# Editing a nanobody against an Enterococcus faecalis EF0163 family protein

The starting design was a 118-residue nanobody, and its target was an EF0163 family protein from Enterococcus faecalis.

Target sequence: TDFSLSESDSKAFSEERTRDTVSETTETSVKEMKVNNKELLQSFGEAYANYSSINDRNEKLKKLMTAECIKKNGIDVKTAVQLSSEGNVETVYQSGDNKYAVILTCKQSGRTIRVLLLASVKDGKISEMTYNTIKQEY

Starting nanobody: QVQLVEYGGGSVQAGGYLRLSCVASGSTLSDYFMGWYRQAPGKERELVASITNDGSTNYADSVKGRFTISRDNAKNTVYLQMNSLKPEDTAVYYCAALDSRIGIGMYWGQGTQVTVSS

Predicted complex (target, then binder):
């Protein structure tokens, strides 16, 4: 439903963008921010799902996170831990104002796991995060 | 959620020794890779020693042969034995835990000061 409605609205807006009202401009800007944040969370989830080493993953994450979130989650430190991951982002949900949930499926050390990432966004970057594993039988 | 509490920091003269311990609660350490990091004034936080959940260890070149990391899963505790201490070992030492099952996030202790005077 979201995709169908957005496409119809987009076509109507593109024909009148030079003489928009404040309401239409504000609504379009909010929709563009939400799409940009979903793209951010997609990239965030992809970095956590696919990596050859934690150190390489963390270099990708630094580009997506606020400085405070980087420090709190140890993204700025090197580790000797050997771990890799292959996986996919299943879904990105908006769970609240600037709050998102990302579901990943990953294969790590021969095991398939599902991970829930919970994240907040500030100024186009991940500002807070937590994680949990999701029950899954394979 | 794992919580980490560090013990054993303090002041010692060069050539001395200290033993740090890190006690975990909220989850068992057997599921975690554990590490000691340090941060000296004006420097970035660096890895000192790490130990996997099956006991494999790694050390920074600057501490090899002097420091030993070990874990006691029954006591939910990780240790750092620091021998032959040098003034350049002066730093805040942090215990860290990384979930070995998924490799996401690090849990940190509050840190304990180690000061080595010449």
């Amino acid at each position: 439903t979201d995709f169908s409605l957005s496409e119809s609205d987009s076509k109507a807006f593109s024909e009148e963008r030079t003489r928009d009202t404040v309401s239409e401009t504000t609504e379009t800007s909010v929709k563009e921010m939400k799409v940009n944040n979903k793209e951010l969370l997609q990239s965030f989830g992809e970095a956590y799902a696919n990596y050859s080493s934690i150190n390489d993953r963390n270099e990708k994450l630094k580009k997506l996170m606020t400085a405070e979130c980087i420090k709190k989650n140890g993204i700025d430190v090197k580790t000797a831990v050997q771990l890799s991951s292959e996986g996919n982002v299943e879904t990105v949900y908006q769970s609240g104002d600037n709050k998102y949930a990302v579901i990943l499926t990953c294969k790590q050390s021969g095991r398939t796991i599902r991970v829930l990432l919970l994240a907040s966004v500030k100024d186009g970057k991940i500002s807070e995060m937590t994680y949990n594993t999701i029950k899954q039988e394979y | 959620q794992v919580q980490l509490v560090e013990y054993g920091g303090g002041s010692v003269q060069a050539g001395g020794y200290l033993r740090l311990s890190c006690v975990a609660s909220g989850s068992t350490l057997s599921d975690y890779f554990m590490g000691w990091y340090r941060q000296a004034p004006g420097k970035e936080r660096e890895l000192v020693a790490s130990i996997t959940n099956d006991g494999s260890t790694n050390y920074a070149d600057s501490v090899k042969g002097r420091f030993t990391i070990s874990r006691d899963n029954a006591k939910n505790t990780v240790y750092l034995q620091m021998n032959s201490l040098k003034p350049e070992d002066t730093a805040v030492y942090y215990c860290a835990a990384l979930d070995s099952r998924i490799g996401i996030g690090m849990y940190w202790g509050q840190g304990t000061q180690v000061t080595v005077s010449s």

All structures and outcomes here came from computational predictions of the complex and its interface, not from measurements. Residues are numbered sequentially along each chain, rather than by an antibody convention.

The nanobody's CDR3 loop gathered around target Tyr131, which it contacted through Asp99, Ile102, Ile104 and Tyr107. The loop's backbone also hydrogen-bonded to target Arg57 and Gln108. A second patch held the target loop running from Gly74 to Val81. There, the binder's framework residues Tyr37, Arg45 and Trp108 met target Val77, while Phe33 in CDR1 lay against target Val81 and Asn58 in CDR2 against target Ala80.

Each candidate was made from, and compared with, the best design so far, called the parent sequence.

## 1. Met106 to Val

Binder Met106, in CDR3, grazed target Lys72, Asn73, Gly74 and Val77. Basically, the edit to Val pushed predicted binding downward, and Met stayed.

The candidate could not be placed reliably on the target. Valine is shorter and branches near the backbone, so it may have fitted less easily than flexible methionine.

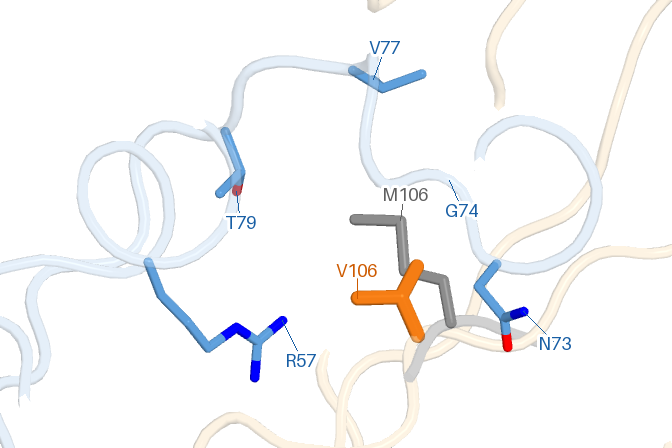
Binder Met106 (gray) to Val (orange), with target residues in blue, including Asn73, Gly74 and Val77. These views use one predicted model apiece and draw its polar contacts as dashes; a bond that most other predictions lack is treated as absent in the text.

## 2. Gly103 to Glu

Binder Gly103, also in CDR3, made a backbone hydrogen bond to target Arg57. With Glu in place, the target was predicted to be engaged far worse than by the parent sequence.

No dependable binding arrangement emerged. An acid near an arginine can look attractive, but the loop may have had no room for the side chain.

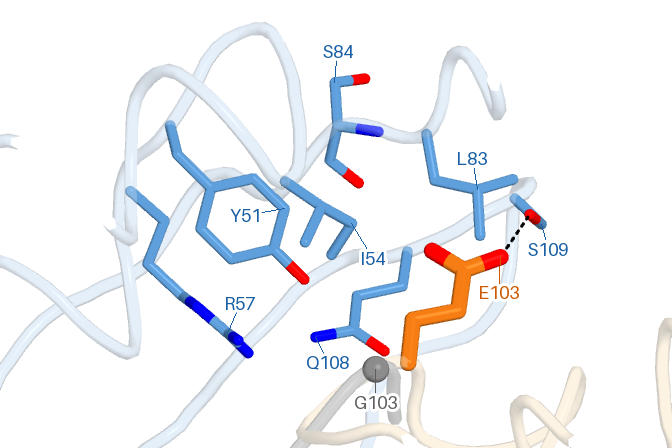
Binder Gly103 to Glu, with target Tyr51, Ile54, Arg57 and Gln108.

## 3. Gly103 to Lys

This edit put a positive charge on the same binder position, whose backbone bonded to target Arg57. In the Lys variant, predicted recognition of the target was far poorer than in the parent sequence.

Its placement was uncertain too. With both charges faring badly, the likelier problem was the loss of glycine's small size or backbone freedom.

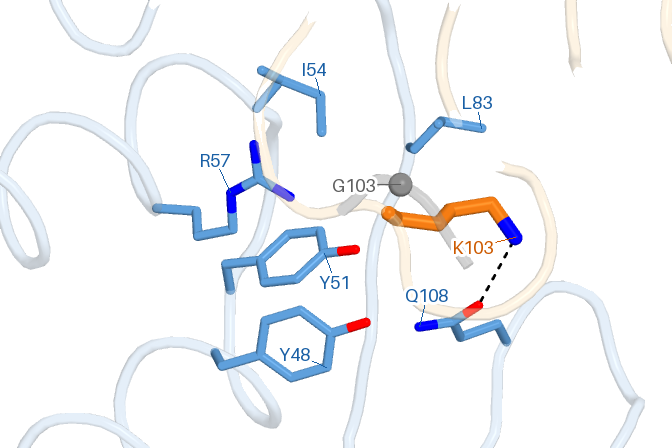
Binder Gly103 to Lys, with target Tyr48, Tyr51, Arg57 and Gln108.

## 4. Ile104 to Tyr

In CDR3, Ile104 nestled against target Tyr48 and Tyr131, and its backbone hydrogen-bonded to the latter. The edit to Tyr pushed predicted binding sharply downward.

The modelled complex was too uncertain to read contacts from. A long, rigid ring with a polar tip plausibly did not fit where isoleucine had.

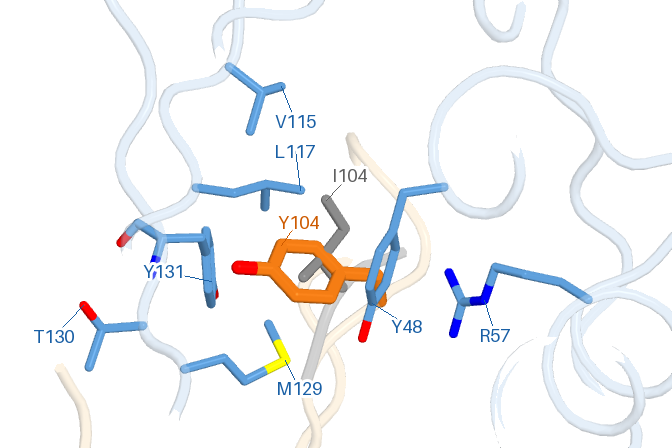
Binder Ile104 to Tyr, laid onto the earlier design's pose, with target Tyr48, Val115, Leu117 and Tyr131.

## 5. Gly103 to Thr

Here a small, neutral side chain went onto binder Gly103, the backbone partner of target Arg57. With Thr in place, modelled engagement of the target was much weaker than with the parent sequence.

The prediction offered no trustworthy position for the nanobody. Threonine restricts backbone angles, so it may have prevented a bend that glycine allowed.

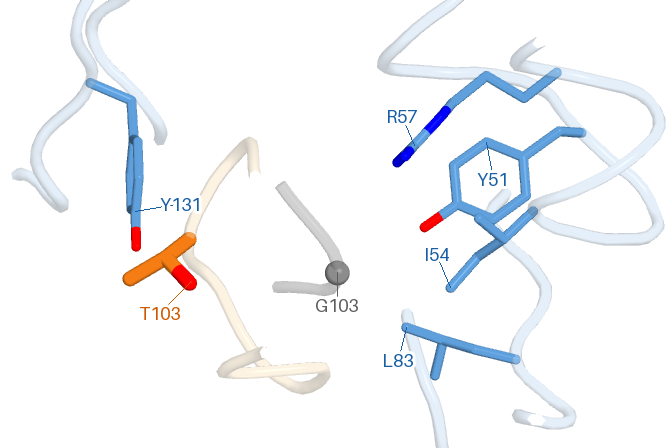
Binder Gly103 to Thr, overlaid on the earlier design's pose, with target Tyr51, Ile54 and Arg57.

## 6. Leu98 to Trp

Near the start of CDR3, Leu98 made hydrophobic contact with target Ile54 and Val81. In the Trp variant, computed recognition was poorer than in the parent sequence.

How this candidate sat remained unclear. Tryptophan is also hydrophobic, but its double ring was perhaps too bulky for the space.

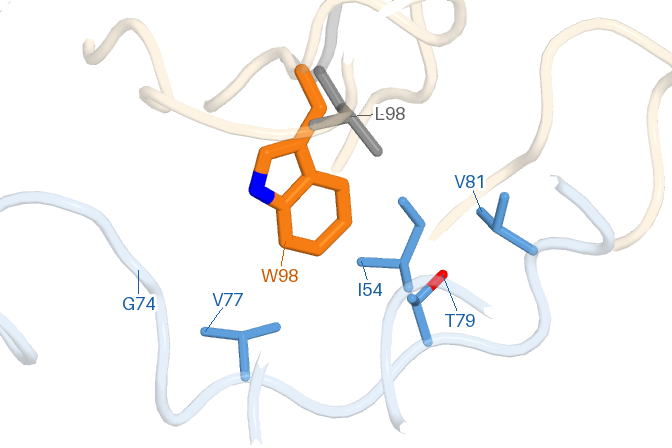
Binder Leu98 to Trp, with target Ile54, Val77 and Val81.

## 7. Ile102 to Thr

Binder Ile102 rested against target Ile113, Tyr131 and Thr133, with a backbone hydrogen bond to target Gln108. Basically, the edit to Thr pushed predicted binding strongly upward, and this candidate became the parent sequence.

Thr102 kept the backbone bond and the packing against Ile113 and Tyr131, but no longer leaned on Thr133. No new contact explained the gain. Possibly a smaller, more polar residue with the same branching let the loop settle more comfortably.

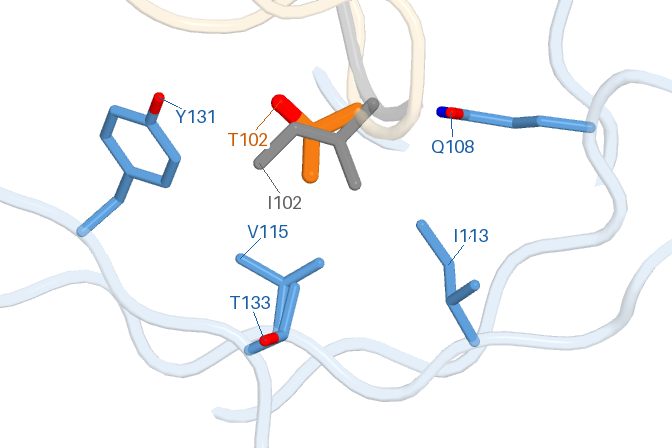
Binder Ile102 to Thr, with target Gln108, Ile113, Tyr131 and Thr133.

## 8. Met106 to Val, alongside Thr102

In the new parent sequence, Met106 still only brushed target Lys72, Asn73, Gly74 and Val77. With Val in place, the target was predicted to be engaged far worse than by that parent.

Again there was no reliable placement. The repeat suggested that methionine mattered more than its light contacts implied, perhaps by supporting the shape of CDR3.

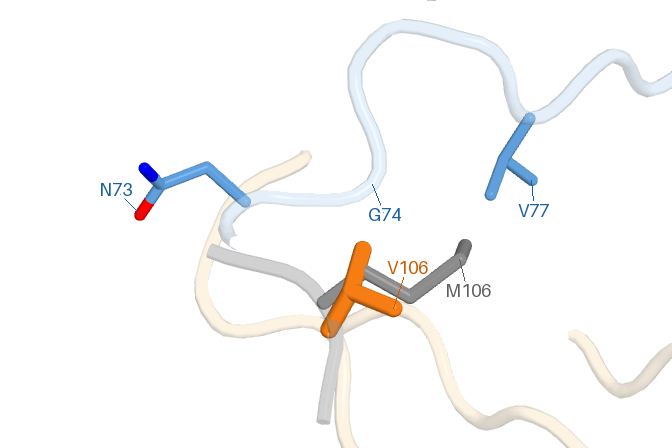
Binder Met106 to Val, with target Asn73, Gly74 and Val77.

## 9. Gly105 to Ser

Gly105 in CDR3 made only glancing contact with target Tyr131. In the Ser variant, predicted recognition was much poorer than in the parent sequence.

The binding geometry was left in doubt. Since serine adds little bulk, the loop may have depended on glycine's flexibility here too.

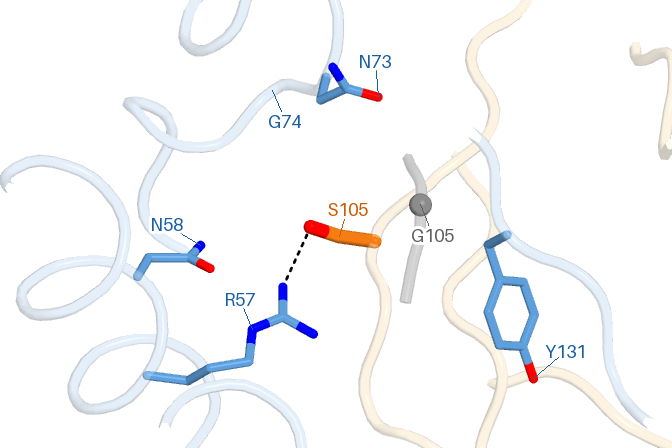
Binder Gly105 to Ser, with target Arg57, Asn73, Gly74 and Tyr131.

## 10. Gly105 to Met

This edit placed a long, flexible side chain where binder Gly105 had skimmed target Tyr131. It drove computed binding steeply downward.

Met105 packed against target Met129 and Tyr131, and binder Thr102 gained a backbone hydrogen bond to target Tyr51. However, binder Tyr37 lost its hydrogen bond to the backbone of target Lys78, and binder Asn58 and Thr102 lost their packing against target Ala80 and Tyr131, respectively. Making room for methionine apparently shifted the wider interface.

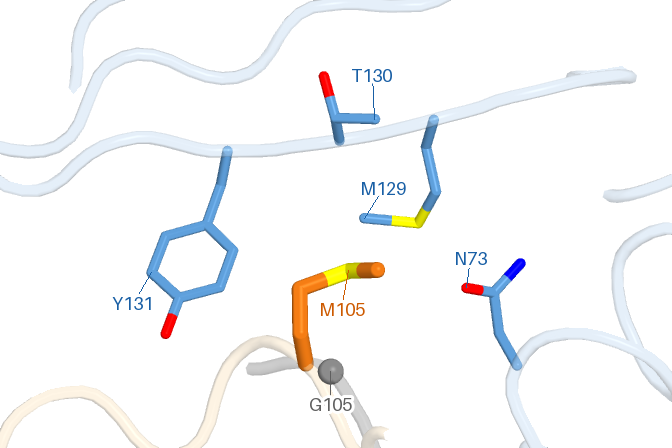
Binder Gly105 to Met, with target Asn73, Met129 and Tyr131.

## 11. Ile104 to Tyr, alongside Thr102

Binder Ile104 now sat among target Tyr48, Val115, Leu117 and Tyr131, keeping its backbone bond to Tyr131. With Tyr in its place, expected engagement of the target was far worse than with the parent sequence.

As before, no convincing complex formed in the prediction. This largely hydrophobic pocket seemed better sized for isoleucine.

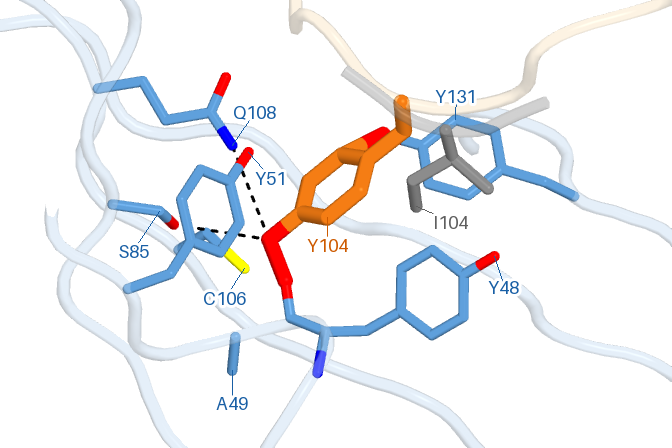
Binder Ile104 to Tyr, with target Tyr48, Tyr51, Gln108 and Tyr131.

## 12. Asn58 to Tyr

Over in CDR2, Asn58 lay against target Ala80. In the Tyr variant, predicted recognition was improved over the parent sequence, and the edit was carried forward with Thr102.

Tyr58 kept the Ala80 contact, while the binder's framework Leu47 gained packing against target Thr79. An aromatic ring probably offered alanine's methyl group a broader, less polar surface than asparagine had.

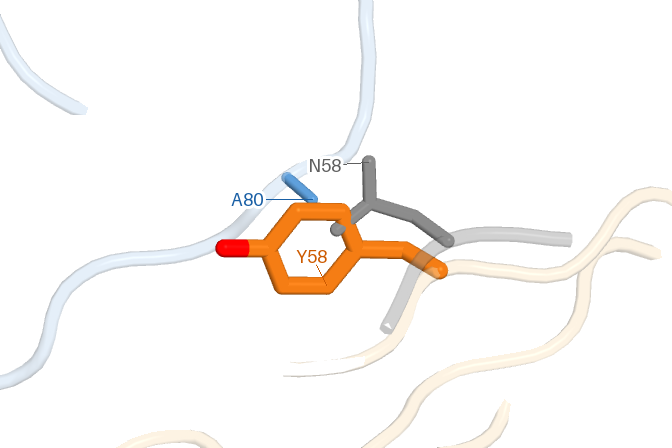
Binder Asn58 to Tyr, with target Ala80.

## 13. Thr102 to Gln

Binder Thr102 touched target Ile113 and Tyr131 and bonded through its backbone to target Gln108. Basically, the edit to Gln pushed predicted binding far downward.

Its new contacts could not be established. Glutamine is polar too, so threonine's advantage likely involved its compact shape and not polarity alone.

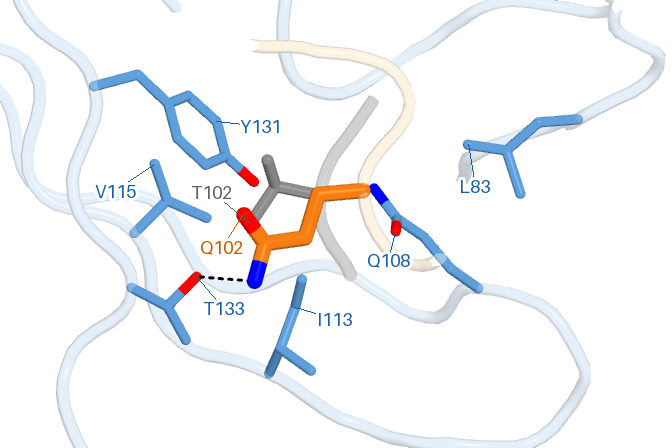
Binder Thr102 to Gln, with target Gln108, Ile113, Val115 and Tyr131.

## 14. Gly105 to Ile

A branched, hydrophobic residue replaced binder Gly105, which just reached target Tyr131. With Ile in place, the target was predicted to be engaged much less well than by the parent sequence.

The nanobody's position was uncertain. Ser, Met and Ile had all fared badly here, which pointed to a need for glycine itself.

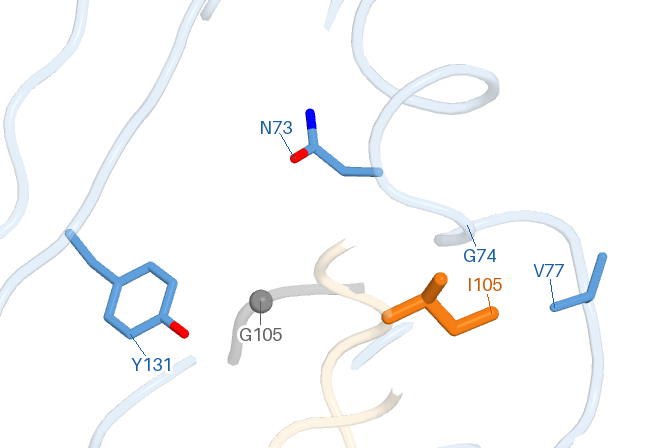
Binder Gly105 to Ile, laid onto the earlier design's pose, with target Asn73, Gly74, Val77 and Tyr131.

## 15. Gly103 to Phe

This candidate added an aromatic ring at binder Gly103, beside the backbone bond to target Arg57. In the Phe variant, modelled recognition was far poorer than in the parent sequence.

No credible fit was found. A hydrophobic side chain seemed no easier to accommodate than the charged or polar ones.

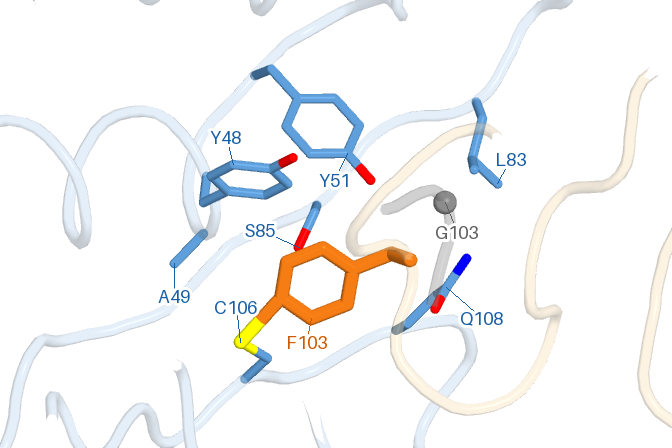
Binder Gly103 to Phe, with target Tyr48, Tyr51, Leu83 and Gln108.

## 16. Ser50 to Arg

Ser50 in CDR2 was in faint contact with target Ala80. The edit to Arg sent predicted binding sharply downward.

The prediction did not settle on a reliable arrangement. A long, charged side chain may have crowded the target loop, where Ala80 offered no opposite charge.

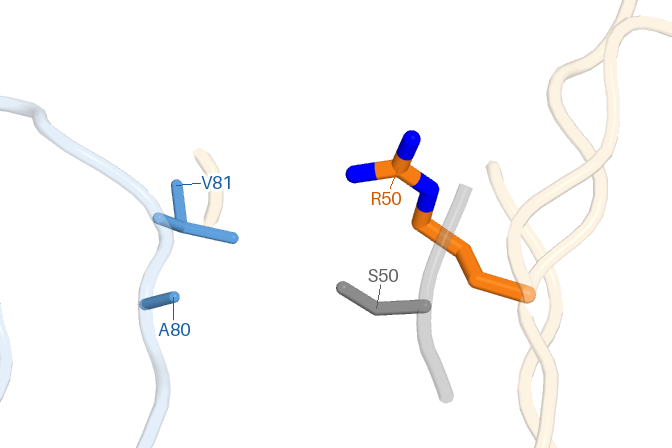
Binder Ser50 to Arg, with target Ala80 and Val81.

## 17. Asp99 to Val

Asp99 in CDR3 both hydrogen-bonded to target Tyr131 and pressed against it. With Val in place, computed engagement was far worse than with the parent sequence.

Val99 only grazed Tyr131, and binder Thr102 also lost its packing there, although binder Met106 gained contact with target Val77. Valine's side chain cannot hydrogen-bond, and losing that link probably loosened the loop's hold on the tyrosine.

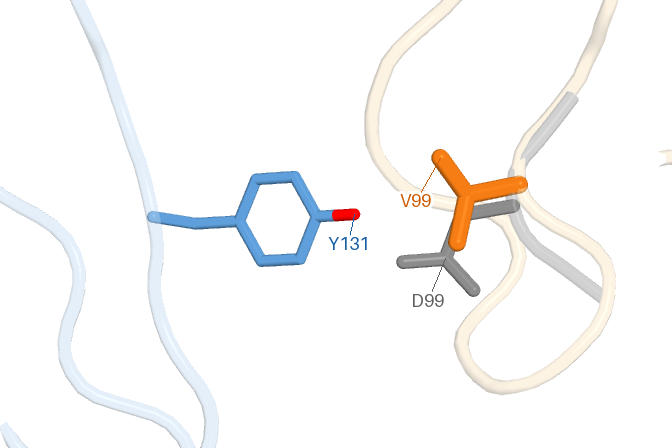
Binder Asp99 to Val, with target Tyr131.

## 18. Gly103 to Arg

Arginine replaced binder Gly103, whose backbone still bonded to target Arg57. In this variant, predicted recognition was much poorer than in the parent sequence.

The candidate could not be positioned with confidence. Repulsion from Arg57 may have contributed, but a need for glycine's size or flexibility better explained all the edits at this position.

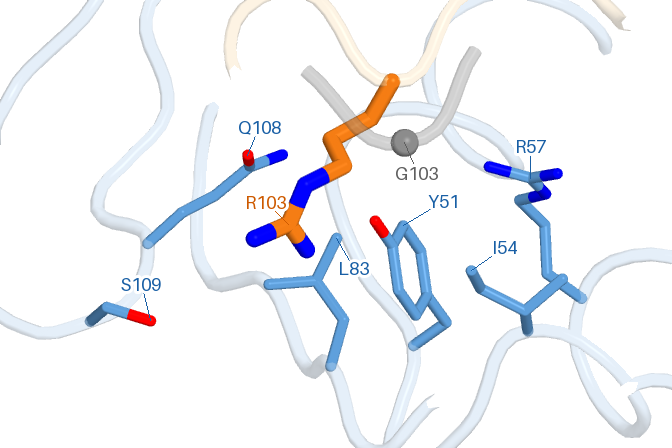
Binder Gly103 to Arg, overlaid on the earlier design's pose, with target Tyr51, Ile54, Arg57 and Gln108.

## The best design

The best design combined Ile102 to Thr with Asn58 to Tyr. Its predicted binding was far better than the starting design's, and its interface was modelled with confidence.

Final sequence: QVQLVEYGGGSVQAGGYLRLSCVASGSTLSDYFMGWYRQAPGKERELVASITNDGSTYYADSVKGRFTISRDNAKNTVYLQMNSLKPEDTAVYYCAALDSRTGIGMYWGQGTQVTVSS

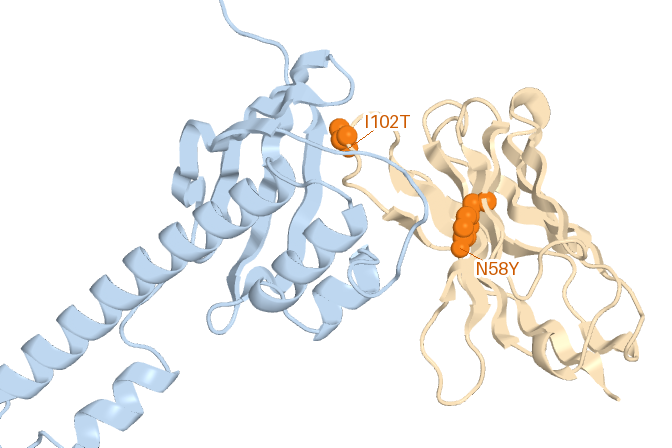
The whole final complex, with the target in pale blue, the binder in pale orange and the binder's edited Tyr58 and Thr102 side chains as orange spheres.

## What this target wants from a binder

The predictions favored a CDR3 fitted closely around target Tyr131. On the binder, that meant a hydrogen-bonding Asp at 99, a compact Thr at 102 and an aliphatic Ile at 104, seated among target Tyr48, Val115, Leu117 and Tyr131. Glycine was preferred to every replacement tried at 103 and 105, probably because it preserved the loop shape that brought the backbone to target Arg57 and Gln108.

Along the target loop from Gly74 to Val81, the favored surface was mostly aromatic and hydrophobic. Binder Tyr58 and Leu47 covered target Ala80, binder Phe33 and Leu98 met target Val81, binder Tyr37 and Trp108 held target Val77, and binder Met106 lay against target Gly74. Binder Arg45 added a salt bridge to target Asp76 and a hydrogen bond to the backbone of target Lys71. Binder Glu44 put a like charge near Asp76, but neither it nor any other framework residue was edited, so their contributions went untested.

The predictions argued against bulky replacements at binder positions 50, 98 and 104, a long polar side chain at 102, valine at 99 or 106, and giving up either CDR3 glycine. Light contact did not mean a position was free to change: every edit to binder Ser50, Gly105 or Met106 lowered predicted binding.